Client: The target is a putative bacterial two-component response regulator: MPAKVLIVDDEANIVISLEFLMQQAGYEVAIARNGEEALEQIENFRPDLILLDVMLPGVNGFDILQRVRQHASLHELPVIMLTAKGREVEVTKGLALGANAYITKPFSTRNLLEEVRRQLDACRQMDADKKHETLTD

The starting nanobody, numbered sequentially, is: QVQLVESGGGLVQPGRSLRLSCAASGYTLSYGNTAWYRQAPGKQRELVASILLNGQTVYADSVKGRFTISRDNGKNTVYLQMNSLKPEDTAVYYCNVQLRNYWGQGTQVTVSS

Folding the sequences together gives this model.
Amino acid sequence: MPAKVLIVDDEANIVISLEFLMQQAGYEVAIARNGEEALEQIENFRPDLILLDVMLPGVNGFDILQRVRQHASLHELPVIMLTAKGREVEVTKGLALGANAYITKPFSTRNLLEEVRRQLDACRQMDADKKHETLTD
Amino acid sequence: QVQLVESGGGLVQPGRSLRLSCAASGYTLSYGNTAWYRQAPGKQRELVASILLNGQTVYADSVKGRFTISRDNGKNTVYLQMNSLKPEDTAVYYCNVQLRNYWGQGTQVTVSS
């Protein structure tokens, strides 16, 4: 089964570009244009990775990240933040809340694809080690 | 068993330097993000610096330009080089493996004139 990528962004041109790139890389893709849709898709689509714009209208993208990290079964789900240039305070905040990486808009196609693959690969390696490492209760 | 052991703290005069180390066992630090946090008395724990899986580094504004985080994968160790120390840098510094919620026991840094 292909890895599942959820794109959370309200900018139509960005969403079109991201969806195309992820599908061309062989990923299954779902879209959320706001925080409510994102929470629904996290439960229904069950992504393996989230591309998250933290500056969403309405529900703050940091709230979505925090919800994921507090989730009983999805708290280790890879989240890559999509940020605007010059938003260093938001990057620091997102990393402190548990985002795995960030990509500045406008983004390089290669950098985006490499980061998505890197995070998915690292997640599989961590899952293998986790089964071996943590066996108490 | 995962263990993170911080070392390198101490009492220093303002303007001096210290280098903190965080040695990991039972977990490979290059598999994810590693961060340094600090907590001063009566304050909330705050992020100081993070080194990401891809090698990028991120710093709190209060330490940018003075502190440098680095990782030595061969030694499974993350460092925090702290230059131009100020009294407001006084805190217990903790190493953290992000997402896995692994924390060290902390190392005290005191900057006093």
């Amino acid at each position: 089964m292909p890895a599942k990528v959820l794109i959370v962004d309200d900018e139509a041109n960005i969403v079109i570009s991201l969806e195309f790139l992820m599908q061309q890389a062989g990923y299954e893709v779902a879209i959320a244009r706001n925080g409510e849709e994102a929470l629904e898709q996290i439960e229904n689509f069950r992504p393996d990775l989230i591309l998250l714009d933290v500056m969403l209208p309405g529900v703050n993208g940091f709230d979505i990240l925090q919800r994921v990290r507090q989730h009983a079964s999805l708290h280790e789900l890879p989240v890559i933040m999509l940020t605007a240039k010059g938003r260093e305070v938001e990057v620091t905040k997102g990393l402190a809340l548990g985002a795995n990486a960030y990509i500045t808009k406008p983004f390089s196609t290669r950098n985006l694809l490499e980061e998505v693959r890197r995070q998915l690969d690292a997640c599989r390696q961590m899952d293998a080690d986790k089964k071996h490492e943590t066996l108490t209760d | 068993q995962v263990q993170l052991v911080e070392s390198g703290g101490g009492l220093v005069q303002p303007g001096r330097s210290l280098r903190l180390s965080c040695a990991a066992s039972g977990y490979t630090l290059s598999y994810g993000n590693t961060a340094w946090y600090r907590q001063a008395p009566g304050k909330q724990r705050e992020l100081v610096a993070s080194i990401l899986l891809n090698g990028q580094t991120v710093y709190a504004d209060s330490v940018k330009g003075r502190f440098t985080i680095s990782r030595d994968n061969g030694k499974n160790t993350v460092y925090l080089q702290m230059n131009s120390l100020k009294p407001e840098d006084t805190a217990v510094y903790y190493c953290n493996v992000q997402l896995r919620n692994y924390w060290g026991q902390g190392t005290q840094v005191t900057v006093s004139s």

Consultant: Every structure here, and every gain, loss or lack of effect, is computed rather than measured.

Client: The first candidate changes binder glutamine 98 to valine and leucine 99 to threonine, in CDR3. What happens?

Consultant: Predicted affinity holds about level, so the starting design remains the parent. Val98 gives up a hydrogen bond to the backbone of target Leu95 but rests against target Gly98. Thr99 keeps leucine's contact with target Arg69.

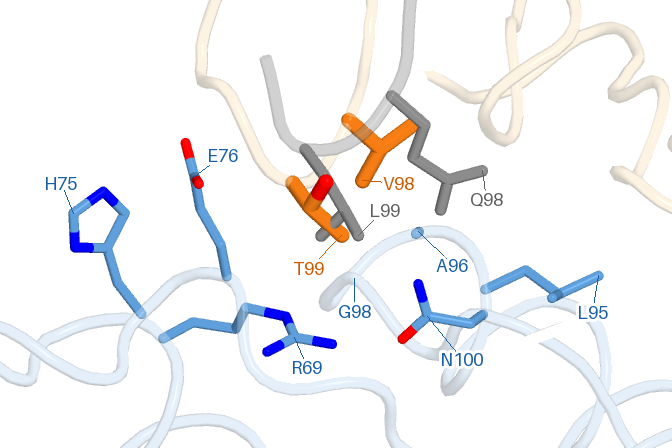
Glutamine 98 to valine and leucine 99 to threonine, with old side chains gray, new ones orange, and target residues, including Arg69, Leu95 and Gly98, blue. Only one of the repeated predictions is pictured each time, with dashes for its possible hydrogen bonds; some don't hold up in repeat predictions, and the text doesn't count them.

Client: And glutamine 56 to leucine in CDR2, with arginine 100 to isoleucine in CDR3?

Consultant: Predicted affinity falls sharply. In the parent, Gln56 hydrogen-bonds to target Tyr102, and Arg100 forms salt bridges with target Glu76 and Glu133. Hydrocarbon side chains can do neither, but this candidate cannot be placed reliably, and neither replacement can be singled out.

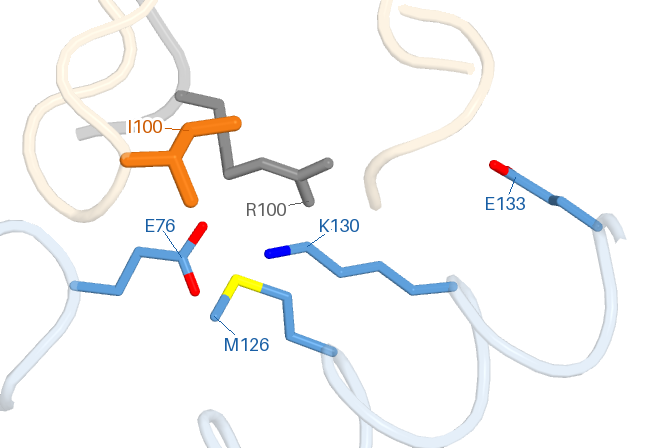
Arginine 100 to isoleucine, with target Glu76, Met126 and Glu133.

Client: What about tyrosine 31 to lysine and asparagine 33 to methionine, in CDR1?

Consultant: The pair is predicted to be very harmful. The parent's Tyr31 lies against target Gln125 and Met126, while Asn33 hydrogen-bonds to the backbone of target Asn100. Losing either could matter, though the new binding geometry is uncertain.

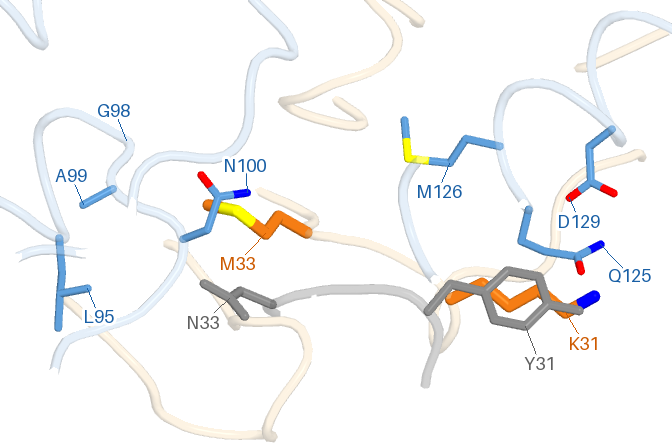
Tyrosine 31 to lysine and asparagine 33 to methionine, with target Asn100, Gln125 and Met126.

Client: Asparagine 33 to serine alone?

Consultant: Predicted affinity falls steeply. Serine only grazes target Asn100, and the backbone hydrogen bond disappears. Though polar, it is probably too short to stand in for the amide.

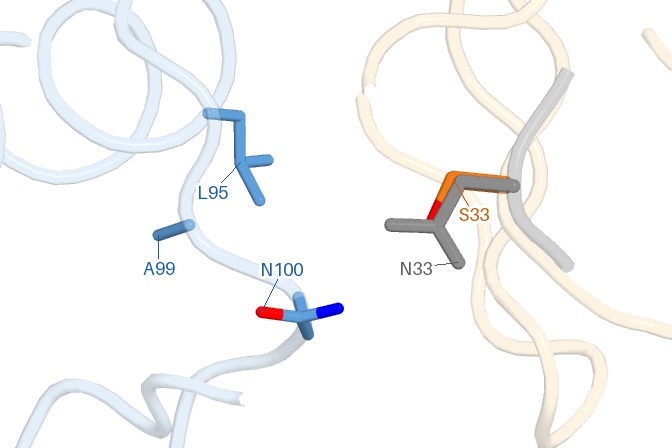
Asparagine 33 to serine, with target Ala99 and Asn100.

Client: How does tyrosine 27 to glycine fare, in CDR1?

Consultant: It is predicted to be harmless, without displacing the parent. The ring's contact with target Met126 vanishes and glycine makes no lasting contact, suggesting that this tyrosine contributes little.

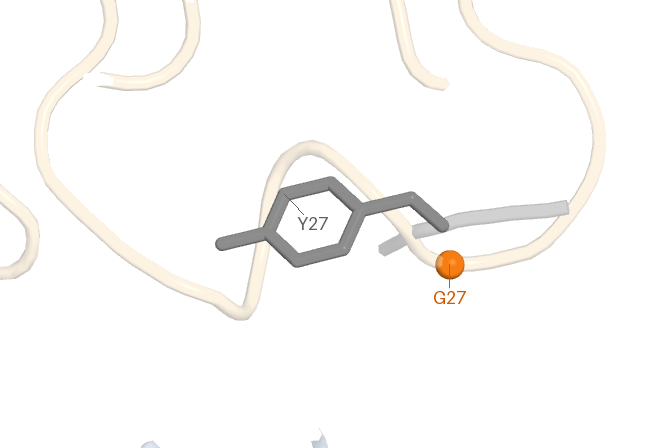
Tyrosine 27 to glycine, with the old binder overlaid on the new pose.

Client: Asparagine 54 to lysine, in CDR2?

Consultant: Predicted affinity falls. Asn54 hydrogen-bonds to target Glu115 and sits against target Arg118. Lysine still touches that arginine, but loses the bond and brings two positive charges together, both plausible costs.

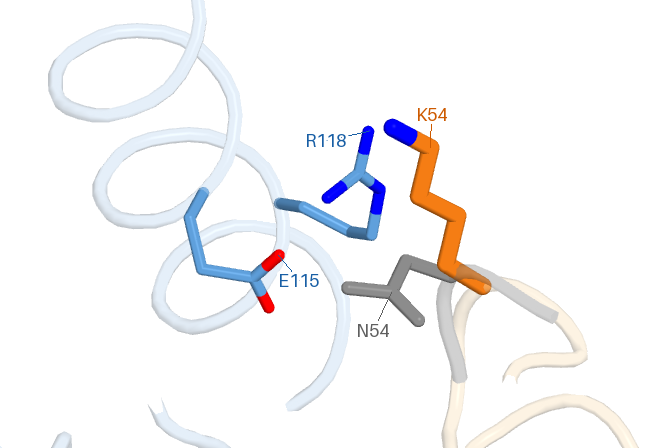
Asparagine 54 to lysine, with target Glu115 and Arg118.

Client: And tyrosine 59 to phenylalanine, in the same loop?

Consultant: Predicted affinity is essentially unchanged, and the parent stays. Either ring merely brushes target Thr92, so the hydroxyl appears dispensable.

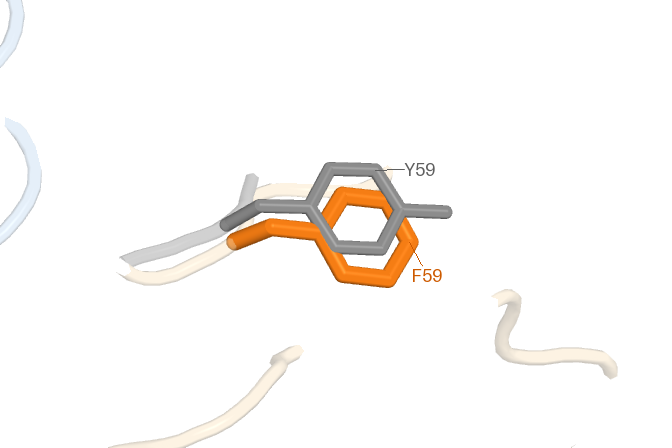
Tyrosine 59 to phenylalanine on the binder.

Client: What does glutamine 98 to leucine do?

Consultant: This replacement is predicted to be harmful. Leucine hardly reaches target Leu95, and its side chain cannot bond to that backbone. Yet the valine candidate loses the same bond without penalty, so the contacts don't fully explain the drop.

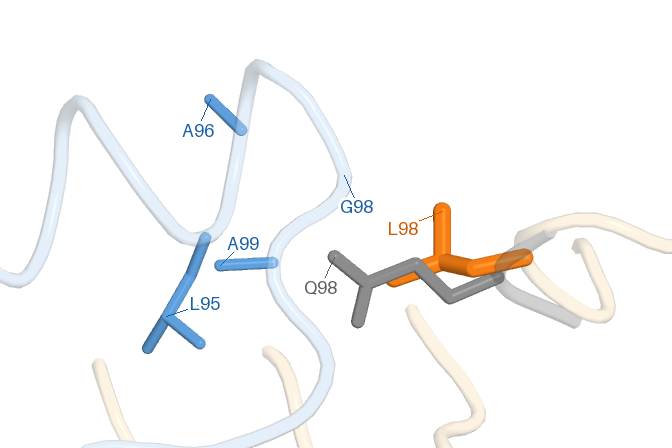
Glutamine 98 to leucine, with target Leu95 and Gly98.

Client: Leucine 99 to glycine?

Consultant: The predicted effect is neutral, leaving the parent in place. Packing against target Arg69 and Gly98 dwindles, while binder Asn33 gains a hydrogen bond to the backbone of target Ala99. Leucine's bulk seems unnecessary, or its loss is offset.

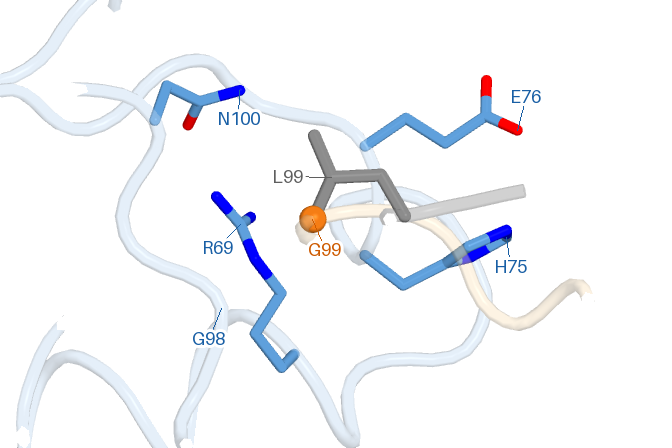
Leucine 99 to glycine, with target Arg69 and Gly98.

Client: How about asparagine 54 to isoleucine?

Consultant: Predicted affinity falls a long way. Isoleucine keeps contact with target Arg118 but cannot hydrogen-bond to target Glu115. Lysine loses that bond too, which points to its importance, and a greasy branch probably suits these charged neighbours poorly.

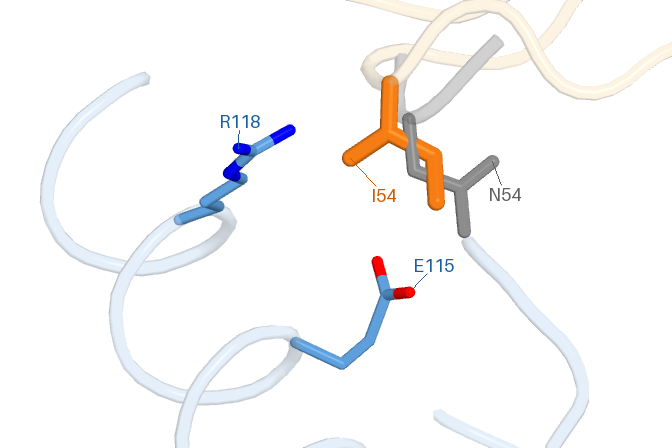
Asparagine 54 to isoleucine, with target Glu115 and Arg118.

Client: Tyrosine 27 to arginine with leucine 29 to serine, both in CDR1?

Consultant: Predicted affinity rises, and this candidate becomes the parent. Instead of tyrosine's contact with target Met126, Arg27 lies along target Gln125 and forms a salt bridge with target Asp129. Position 29 has no stable contact before or after. The charge pair is the likelier cause, though this candidate doesn't separate the replacements.

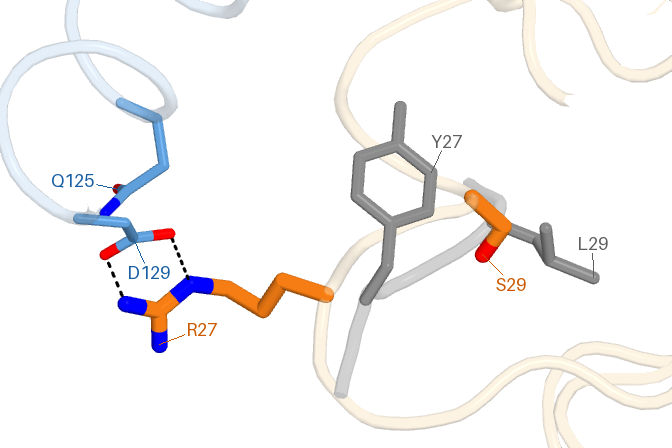
Tyrosine 27 to arginine and leucine 29 to serine, with target Gln125 and Asp129 and the old binder overlaid on the new pose.

Client: What follows from arginine 100 to proline?

Consultant: It is predicted to be helpful and is carried forward. In the current parent, Arg100 lacks its starting salt bridges and sits near the positive charge of target Lys130. Proline nestles against target Met126, plausibly trading repulsion for nonpolar packing.

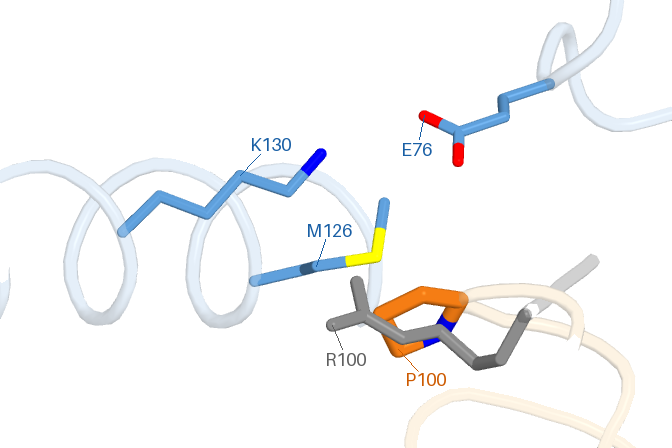
Arginine 100 to proline, with target Met126 and Lys130.

Client: And glutamine 98 to arginine, together with leucine 99 to glycine?

Consultant: Predicted affinity rises, so both join the parent. Position 98 trades a hydrogen bond, by now to the backbone of target Gly98, for packing against that residue, despite approaching the like-charged target Arg69. Gly99 largely surrenders leucine's contacts with target Glu76 and Met126. Meanwhile binder Asn33 bonds to the backbone of target Ala99, and binder Leu52 meets target Ala101. Better seating of neighbouring loops may explain the gain, which belongs to the pair.

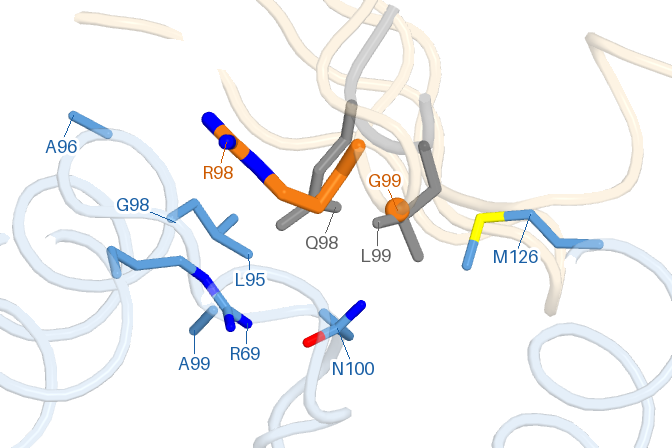
Glutamine 98 to arginine and leucine 99 to glycine, with target Arg69, Gly98 and Met126.

Client: Tyrosine 31 to arginine, with asparagine 33 to histidine?

Consultant: Together they are predicted to be severely harmful. Arg31 loses tyrosine's contacts with target Gln125, Met126 and Asp129, and binder Arg27 loses its salt bridge. His33 keeps the backbone bond to target Asn100, but not to Ala99. CDR1 seems to lose its hold on the helix, though neither replacement can be blamed alone.

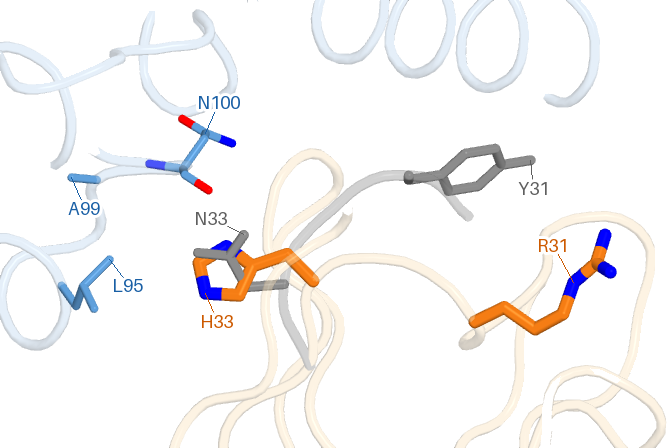
Tyrosine 31 to arginine and asparagine 33 to histidine, with target Ala99 and Asn100 and the old binder overlaid on the new pose.

Client: What about reverting arginine 27 to tyrosine?

Consultant: Predicted affinity falls, so arginine stays. Tyrosine keeps neither the packing against target Gln125 nor the salt bridge to target Asp129. Since binder Ser29 remains, this supports a contribution from Arg27 itself.

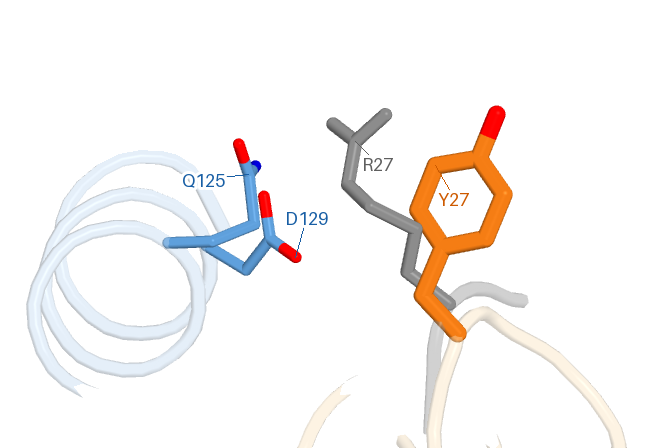
Arginine 27 to tyrosine, with target Gln125 and Asp129.

Client: And asparagine 54 to aspartate, with tyrosine 102 to glutamate in the binder's CDR3?

Consultant: Predicted affinity falls heavily, and no trustworthy arrangement of the complex emerges. Aspartate would replace the hydrogen-bond donor facing target Glu115 with a potentially repelling charge. Binder Tyr102 only skims target Lys130 in the parent, but its replacement may also contribute.

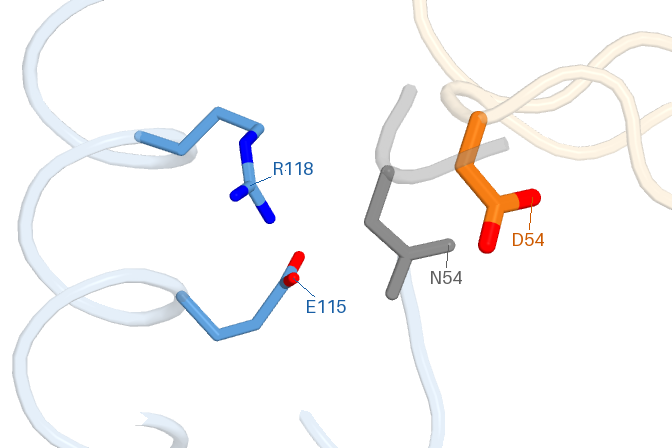
Asparagine 54 to aspartate, with target Glu115 and Arg118.

Client: Which design comes out best overall?

Consultant: The one carrying tyrosine 27 to arginine, leucine 29 to serine, glutamine 98 to arginine, leucine 99 to glycine and arginine 100 to proline. Its interface is confidently modelled, and its predicted affinity is far above the start: QVQLVESGGGLVQPGRSLRLSCAASGRTSSYGNTAWYRQAPGKQRELVASILLNGQTVYADSVKGRFTISRDNGKNTVYLQMNSLKPEDTAVYYCNVRGPNYWGQGTQVTVSS

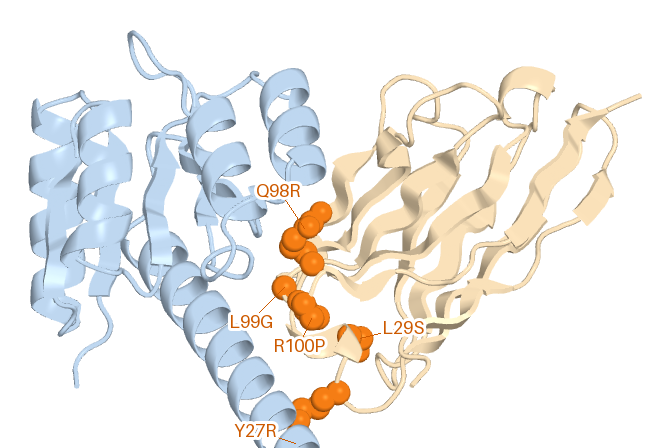
The final complex, with the target pale blue, the binder pale orange and the changed side chains as orange spheres.

Client: What does this target want from a binder?

Consultant: In CDR1, the predictions favor a positive arginine at 27 facing target Asp129, with aromatic Tyr31 against the same helix. They also favor small, neutral amides at 33, for the target backbone at Ala99 and Asn100, and at 54, for target Glu115. In CDR3, they prefer proline at 100 against target Met126, alongside Arg98 and Gly99 together.

Binder Leu47, Leu52 and Val58 provide nonpolar packing around target Leu95 and Ala96, while binder Gln56 and Lys64 pair with target Tyr102 and Glu88, respectively, though none is varied alone. The predictions argue against serine at 33, leucine at 98, charged or greasy side chains at 54, and replacing Tyr31 and Asn33 together.